Antibody edits against transcription factor IIIC gamma subunit

The target is the transcription factor IIIC gamma subunit of Nannochloropsis gaditana: MEDSNGAHGRDMEERGERLVKGATRALEQEVVYNMGRAFHQAGLLHMAVPFYQDALTIFDRYQEELRTVDGKGHVTREAAWNLVCIYREGECRELARLVVGRYLRMDRGTGIE

The starting antibody Fv has a heavy chain (HC) and a light chain (LC), each numbered sequentially: VH: QVQLKESGPGLVAPSQSLSITCTVSGFSLTSYSVNWIRQPPGKGLEWLGMISTSGETDYNSALKSRLSITKDNSKSQVFLKMNSLQTDDTARYYCARGLTGGFYNRVFDYWGQGTLVTVSA VL: DIQMTQTTSSLSASLGDRVTISCRASHDIIGKLNWYQQKPDGTLKLLIYYAIFLQSGVPSRFSGSGSGTDYSLTISNLEQEDVATYFCQQQYGDTPTFGGGTKLEIK

Predicted structure:
């Protein structure tokens, strides 16, 4: 027996919970990203890197939650890009390639993120 | 000037609980996280868990059921509690500061000297 | 959990030497690797974070390299104070894990 109104209500409630979780993770990520940006703008690359890496760790742990957020709604690509730029300035091409592969090419064929 | 110092019981009987206090100075617990790491004699290092600036905790999944980390920001103290001790919990217990203070960061930039805890009947 | 392997448990070298300590991860950790020094008295000190960044106050004769699963710590111009055990540690997995350590001695 299928309860279409109850199923719609339950589905909308579950969708709402996923959107809140995704928005929460995106906010956590934005906070650490902005700290990384502040150090980066001040020229303190050694301090910017840990914060960009924290932003990427949030993506690594909560990819499914972040998928409910528009790609412009979380800063994974921005953090990865800035980290790549830092690695390239330091002539760490291998590490830059790994960051590109993990975070900047992930959804190329799917149209998500 | 950044310092962390562990204070613990030294000797504990099996099946009892361990309580260790980490007292910090030169930084605020509202700005930096604190992690706990242990090292059995002659062996390697094992991360136990952490408490973030906001008071969120994370634990090594293998030990999670036995661990509790709390803090008192005003006293600059972090507390480790471990239940149901056995002889293989004999180790030097360290507290260490997290570089960014965030829940997710696991770079340990300053360490306490460690305190030896022996679990023996 | 990600396993960290330091296959060389003990290493002897002469003053002034260049030594390299290796660390291998069971999974690609994307440069999320730190190096620590433990002196014989048990005190621990961060040397290198995120594979290549030197911690403030650490002499420039220490450097880190590597990517993917394979990482190295290099100590150039070895000094007596470098007698210690060196640990790698990853922070890519949910639980940070350490290598078994490499004890460095001076001949």
């Amino acid at each position: 027996m299928e309860d279409s109104n109850g199923a719609h209500g339950r589905d909308m409630e579950e969708r709402g919970e996923r959107l809140v979780k995704g928005a929460t993770r995106a906010l956590e990520q934005e906070v650490v990203y902005n700290m990384g940006r502040a150090f980066h703008q001040a020229g303190l690359l050694h301090m910017a890197v840990p914060f960009y890496q924290d932003a990427l760790t949030i993506f690594d742990r909560y990819q499914e939650e972040l998928r409910t957020v528009d790609g412009k709604g979380h800063v994974t690509r921005e953090a990865a890009w800035n980290l790549v730029c830092i690695y390239r300035e330091g002539e760490c091409r291998e590490l830059a390639r790994l960051v590109v592969g993990r975070y900047l090419r992930m959804d190329r064929g799917t149209g998500i993120e | 000037q950044v310092q962390l110092k562990e204070s613990g019981p030294g000797l504990v009987a099996p099946s009892q609980s361990l309580s260790i206090t980490c007292t910090v100075s030169g930084f605020s617990l509202t700005s930096y996280s604190v992690n706990w790491i242990r090292q059995p004699p002659g062996k390697g290092l094992e991360w136990l868990g952490m408490i973030s600036t906001s008071g969120e905790t994370d634990y090594n999944s293998a030990l999670k059921s036995r661990l509790s980390i709390t803090k008192d920001n005003s006293k600059s103290q972090v507390f480790l509690k471990m239940n149901s001790l056995q002889t293989d919990d004999t180790a030097r217990y360290y507290c260490a500061r997290g570089l960014t203070g965030g829940f997710y960061n696991r770079v340990f930039d300053y360490w306490g000297q460690g305190t030896l805890v022996t679990v023996s009947a | 959990d990600i396993q960290m392997t330091q296959t060389t448990s003990s290493l002897s070298a002469s003053l002034g030497d260049r030594v390299t300590i290796s660390c291998r991860a069971s999974h690609d950790i994307i440069g999320k690797l730190n190096w620590y020094q433990q002196k014989p008295d048990g005190t621990l000190k961060l040397l290198i974070y995120y594979a290549i960044f030197l911690q403030s106050g650490v002499p420039s004769r220490f450097s880190g390299s590597g990517s993917g699963t394979d990482y190295s710590l290099t100590i150039s111009n070895l000094e007596q104070e470098d007698v210690a055990t060196y640990f790698c540690q990853q922070q890519y997995g949910d639980t940070p894990t350490f290598g078994g350590g490499t004890k460095l001695e001076i001949k």

Every structure and binding effect described here is a computed prediction, not a measurement.

Q: What follows from changing HC Tyr104 to Arg and LC Asp94 to Tyr?

A: Predicted affinity is far lower than at the start, and the mutant has no reliable pose. HC Tyr104 normally hydrogen-bonds to target Arg25 and Glu28 and lies against Thr57, Ile58, Arg61 and Tyr62, while LC Asp94 forms a salt bridge with target Arg61. Making the binder more positive near these arginines may hurt, but either edit could be responsible.

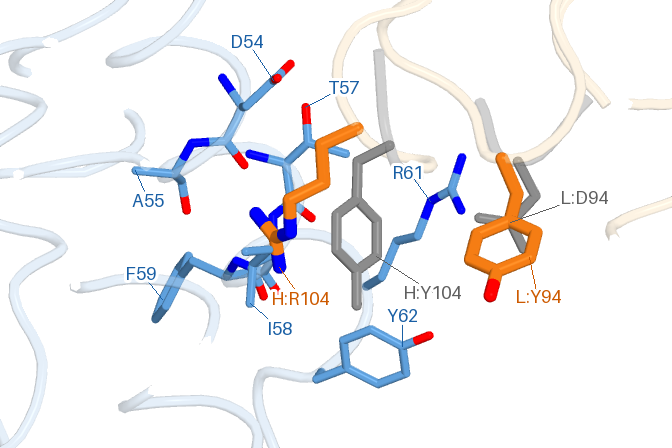
HC Tyr104 to Arg and LC Asp94 to Tyr are overlaid on the earlier pose, with old side chains gray, new ones orange, and target residues including Ile58, Arg61 and Tyr62 blue. The close-ups each come from a single predicted structure, whose polar contacts are dashed; the text follows the consensus of the predictions, so the two can differ.

Q: How do HC Asn105 to Ser and LC Phe53 to Trp fare?

A: They are expected to enhance affinity, and this mutant becomes the working design. The serine gives up a hydrogen bond to target Asp54. The tryptophan keeps target Val49 and Ile86 and trades Tyr87 for Leu45 and His46. Its broader ring may cover this largely nonpolar patch better, though neither edit is tested alone.

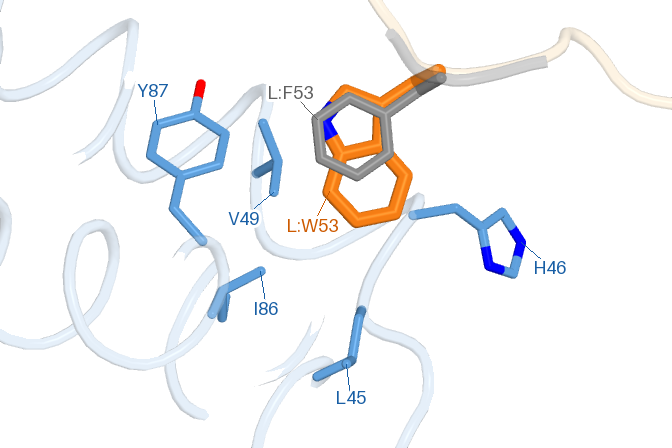
LC Phe53 to Trp is shown with target Leu45, His46, Val49, Ile86 and Tyr87.

Q: What about HC Ser105 to His with LC Tyr92 to His?

A: This mutant scores far below the working design. Beforehand, the serine only grazes target Asp54, and the tyrosine Asp60 and Arg102. Such faint contacts do not explain the drop, and no dependable new pose emerges.

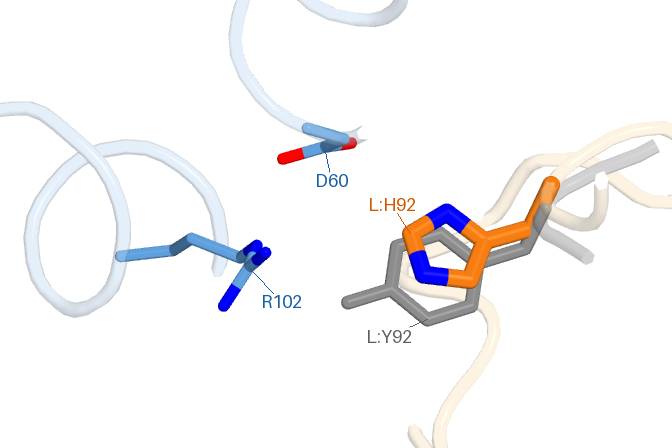
LC Tyr92 to His is shown with target Asp60 and Arg102.

Q: What does LC Lys32 to Tyr do?

A: It is expected to reduce affinity sharply. The lysine hydrogen-bonds to target Thr57 and forms a salt bridge with Asp60, whereas the mutant cannot be placed with confidence. A rigid, neutral ring probably cannot stand in for that flexible positive charge.

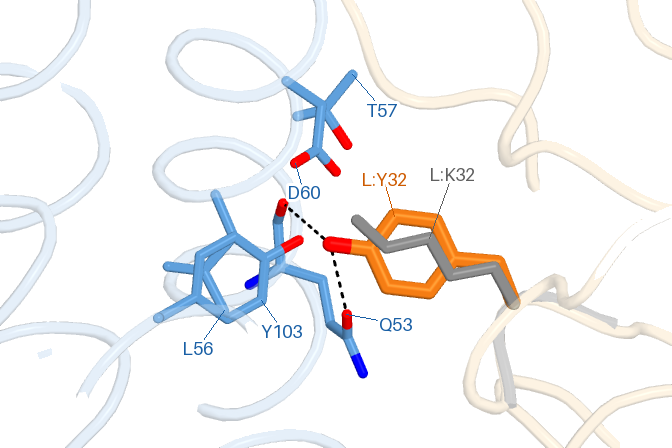
LC Lys32 to Tyr appears beside target Gln53, Thr57 and Asp60.

Q: How do LC Gly31 to Ala and LC Tyr92 to His compare with the working design?

A: They come out about level in the prediction and are not kept. LC position 31 still brushes target Leu95, and LC position 92 target Asp60 and Arg102, while LC Ile52 loses its packing against target Cys92. Since this histidine is tolerated here, the earlier drop may stem from HC His105.

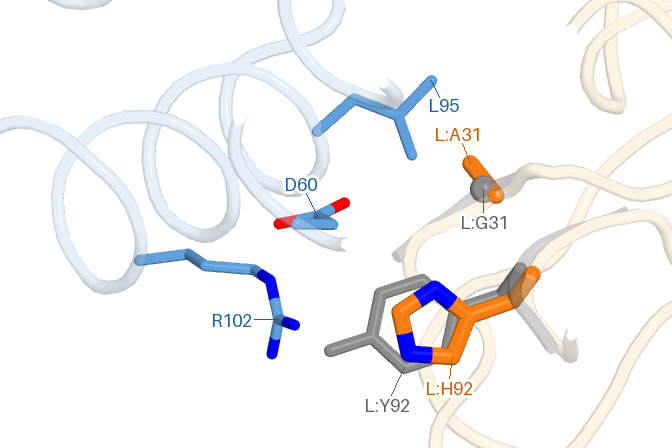
LC Tyr92 to His and LC Gly31 to Ala appear with target Asp60, Leu95 and Arg102.

Q: And LC Tyr92 to Phe alone?

A: Predicted affinity is essentially unchanged, so the working design stays. The ring now packs against target Arg102 instead of skimming it and Asp60, and the hydroxyl seems dispensable.

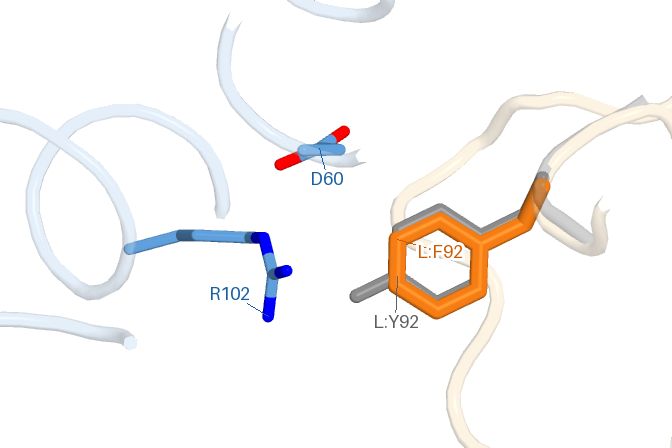
LC Tyr92 to Phe is drawn with target Asp60 and Arg102.

Q: What is the effect of LC Tyr49 to Met, in the framework?

A: The mutant comes out behind in the prediction. Tyrosine rests on target Pro50 and hydrogen-bonds to the His46 backbone. Methionine packs against both but lacks the hydroxyl, suggesting that packing cannot replace this bond.

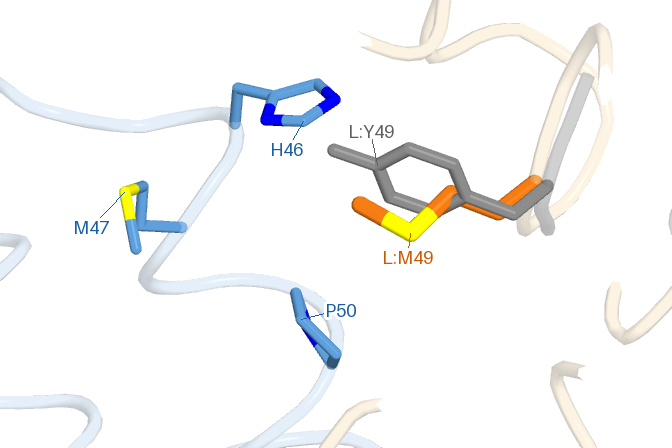
LC Tyr49 to Met is shown with target His46, Met47 and Pro50.

Q: What happens with HC Leu99 to Ile and LC Ile30 to Pro?

A: Predicted affinity is much lower. HC position 99 still meets target Pro50, but LC position 30 goes from packing against target Leu98 and Arg102 to scarcely reaching Arg102. HC Asp58 also loses its salt bridge to target Arg61. The short, backbone-constraining proline is a plausible cause, though it is not isolated.

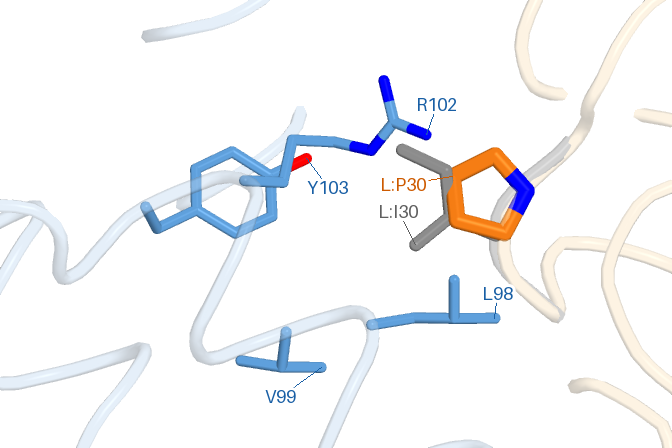
LC Ile30 to Pro appears with target Leu98, Val99, Arg102 and Tyr103.

Q: How does LC Lys32 to Arg fare?

A: It comes out ahead in the prediction and joins the working design. Arginine preserves the bonds to target Thr57 and Asp60 and adds hydrogen bonds to Gln53 and Tyr103. Its guanidinium group keeps the charge while reaching more partners, apparently outweighing the lost salt bridge between HC Asp58 and target Arg61.

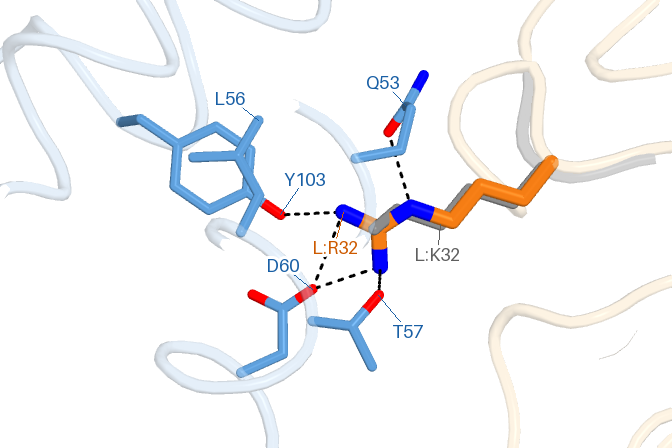
LC Lys32 to Arg is drawn with target Gln53, Thr57, Asp60 and Tyr103.

Q: What about HC Phe103 to Asn with LC Tyr92 to Phe?

A: The mutant scores about the same and is set aside. HC position 103 swaps a glancing contact with target Arg61 for one with Glu28, and LC position 92 swaps a hydrogen bond to target Arg102 for packing. Target Arg61 regains its bridge to HC Asp58 but loses packing with HC Tyr104. These changes may cancel.

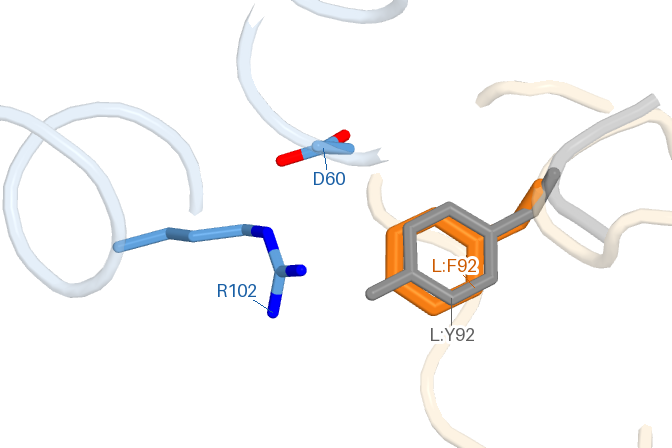
LC Tyr92 to Phe appears beside target Asp60 and Arg102.

Q: What follows from combining HC Tyr104 to Arg, LC Arg32 to Val and LC Tyr50 to Arg?

A: Predicted affinity is far lower, with no trustworthy pose. The edits remove the ring bonded to target Arg25 and Glu28, the charge paired with Asp60, and the ring covering Val49, Pro50 and Gln53. Any of these losses could matter.

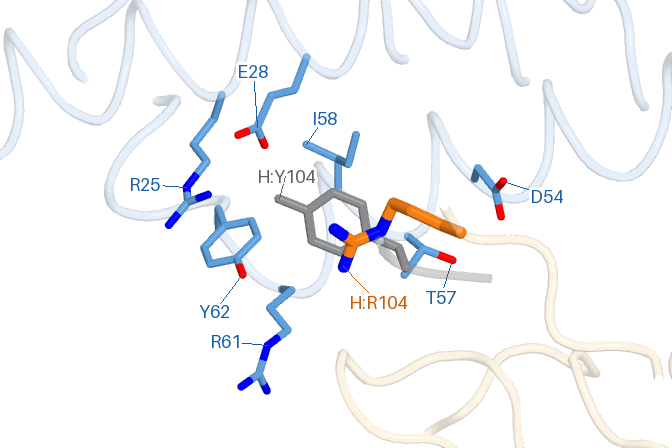
HC Tyr104 to Arg is shown with target Arg25, Glu28, Ile58, Arg61 and Tyr62.

Q: How do HC Asp58 to Trp, LC Ile52 to Leu and LC Asp94 to Glu do together?

A: They score far below the working design. HC position 58 loses its faint contact with target Arg61, LC position 52 loses target Tyr87, and LC position 94 packs against target Arg61 without its former salt bridge. LC Trp53 also loses target Leu45. A new backbone hydrogen bond from LC Gly93 to target Arg61 apparently cannot compensate.

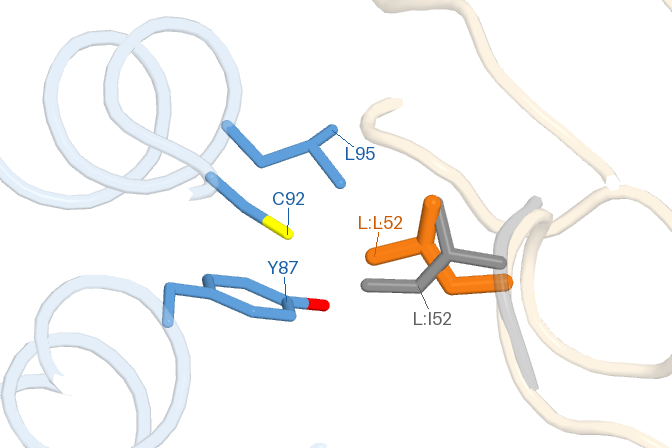
LC Ile52 to Leu is drawn with target Tyr87, Cys92 and Leu95.

Q: What happens with HC Gly98 to Leu, HC Phe103 to Asn and LC Gln91 to Asn?

A: Predicted affinity is higher, and all three enter the working design. None of the new residues touches the target consistently; previously only HC Phe103 grazes target Arg61. HC Thr100 gains packing against target Asp54, but HC Tyr104 loses target Thr57 and Arg61, and LC Arg32 its bond to target Thr57. The contacts leave the gain unexplained.

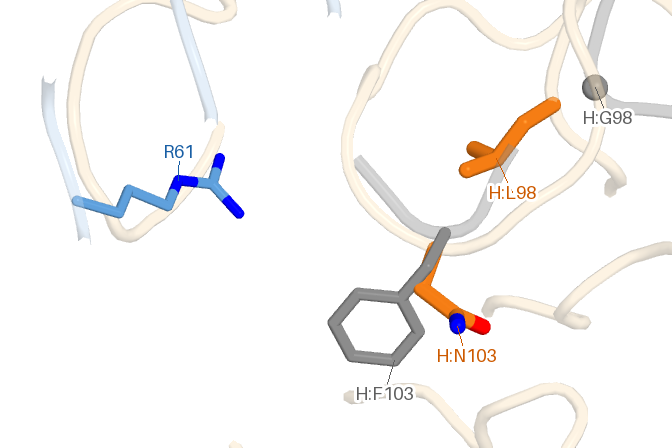
HC Phe103 to Asn and HC Gly98 to Leu appear with target Arg61.

Q: What does LC Tyr49 to Asp do?

A: It is expected to reduce affinity greatly, and the pose becomes uncertain. Short, charged aspartate probably can neither cover target Pro50 nor bond to the His46 backbone as tyrosine does.

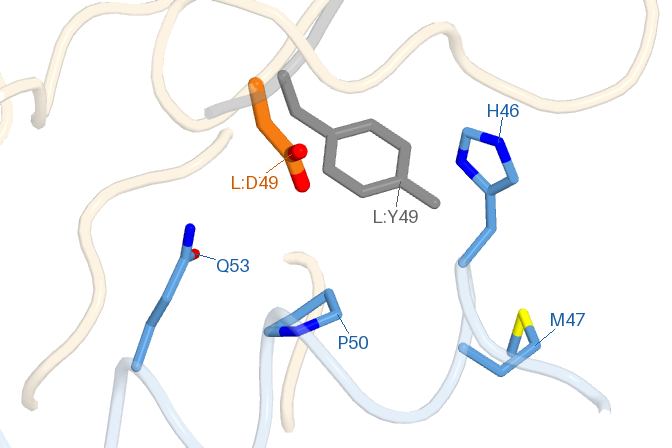
LC Tyr49 to Asp is shown with target His46, Met47, Pro50 and Gln53.

The best design, far ahead of the start in the prediction, carries HC Gly98 to Leu, Phe103 to Asn and Asn105 to Ser, with LC Lys32 to Arg, Phe53 to Trp and Gln91 to Asn: VH: QVQLKESGPGLVAPSQSLSITCTVSGFSLTSYSVNWIRQPPGKGLEWLGMISTSGETDYNSALKSRLSITKDNSKSQVFLKMNSLQTDDTARYYCARLLTGGNYSRVFDYWGQGTLVTVSA VL: DIQMTQTTSSLSASLGDRVTISCRASHDIIGRLNWYQQKPDGTLKLLIYYAIWLQSGVPSRFSGSGSGTDYSLTISNLEQEDVATYFCQQNYGDTPTFGGGTKLEIK

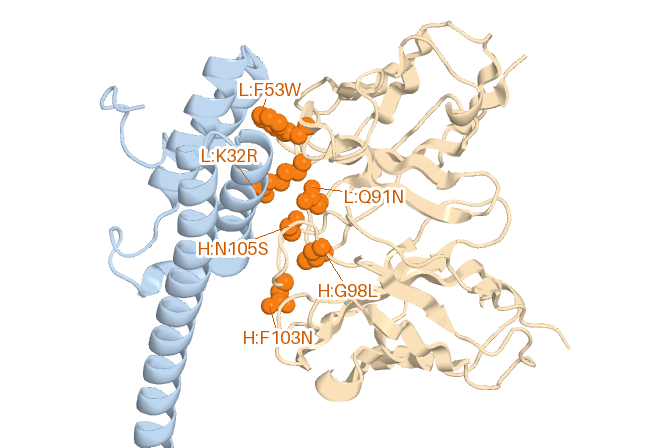
The final complex shows the target in pale blue, the binder in pale orange and the changed side chains as orange spheres.

The predictions most clearly favor a positive hydrogen-bond donor at LC 32, preferably arginine, facing target Asp60, and tyrosine at LC 49 against target His46 and Pro50. On the weaker evidence of combined edits, they favor aromatic HC Tyr104, LC Tyr50 and LC Trp53, branched nonpolar LC Ile30 and Ile52, and acidic LC Asp94. HC Leu99 and Thr100 add packing around target Pro50, with the threonine also bonding to target Asp54. LC 92 tolerates other rings. The predictions disfavor removing the charge at LC 32, replacing LC Tyr49, and combinations that put arginine at HC 104, histidine at HC 105 or proline at LC 30.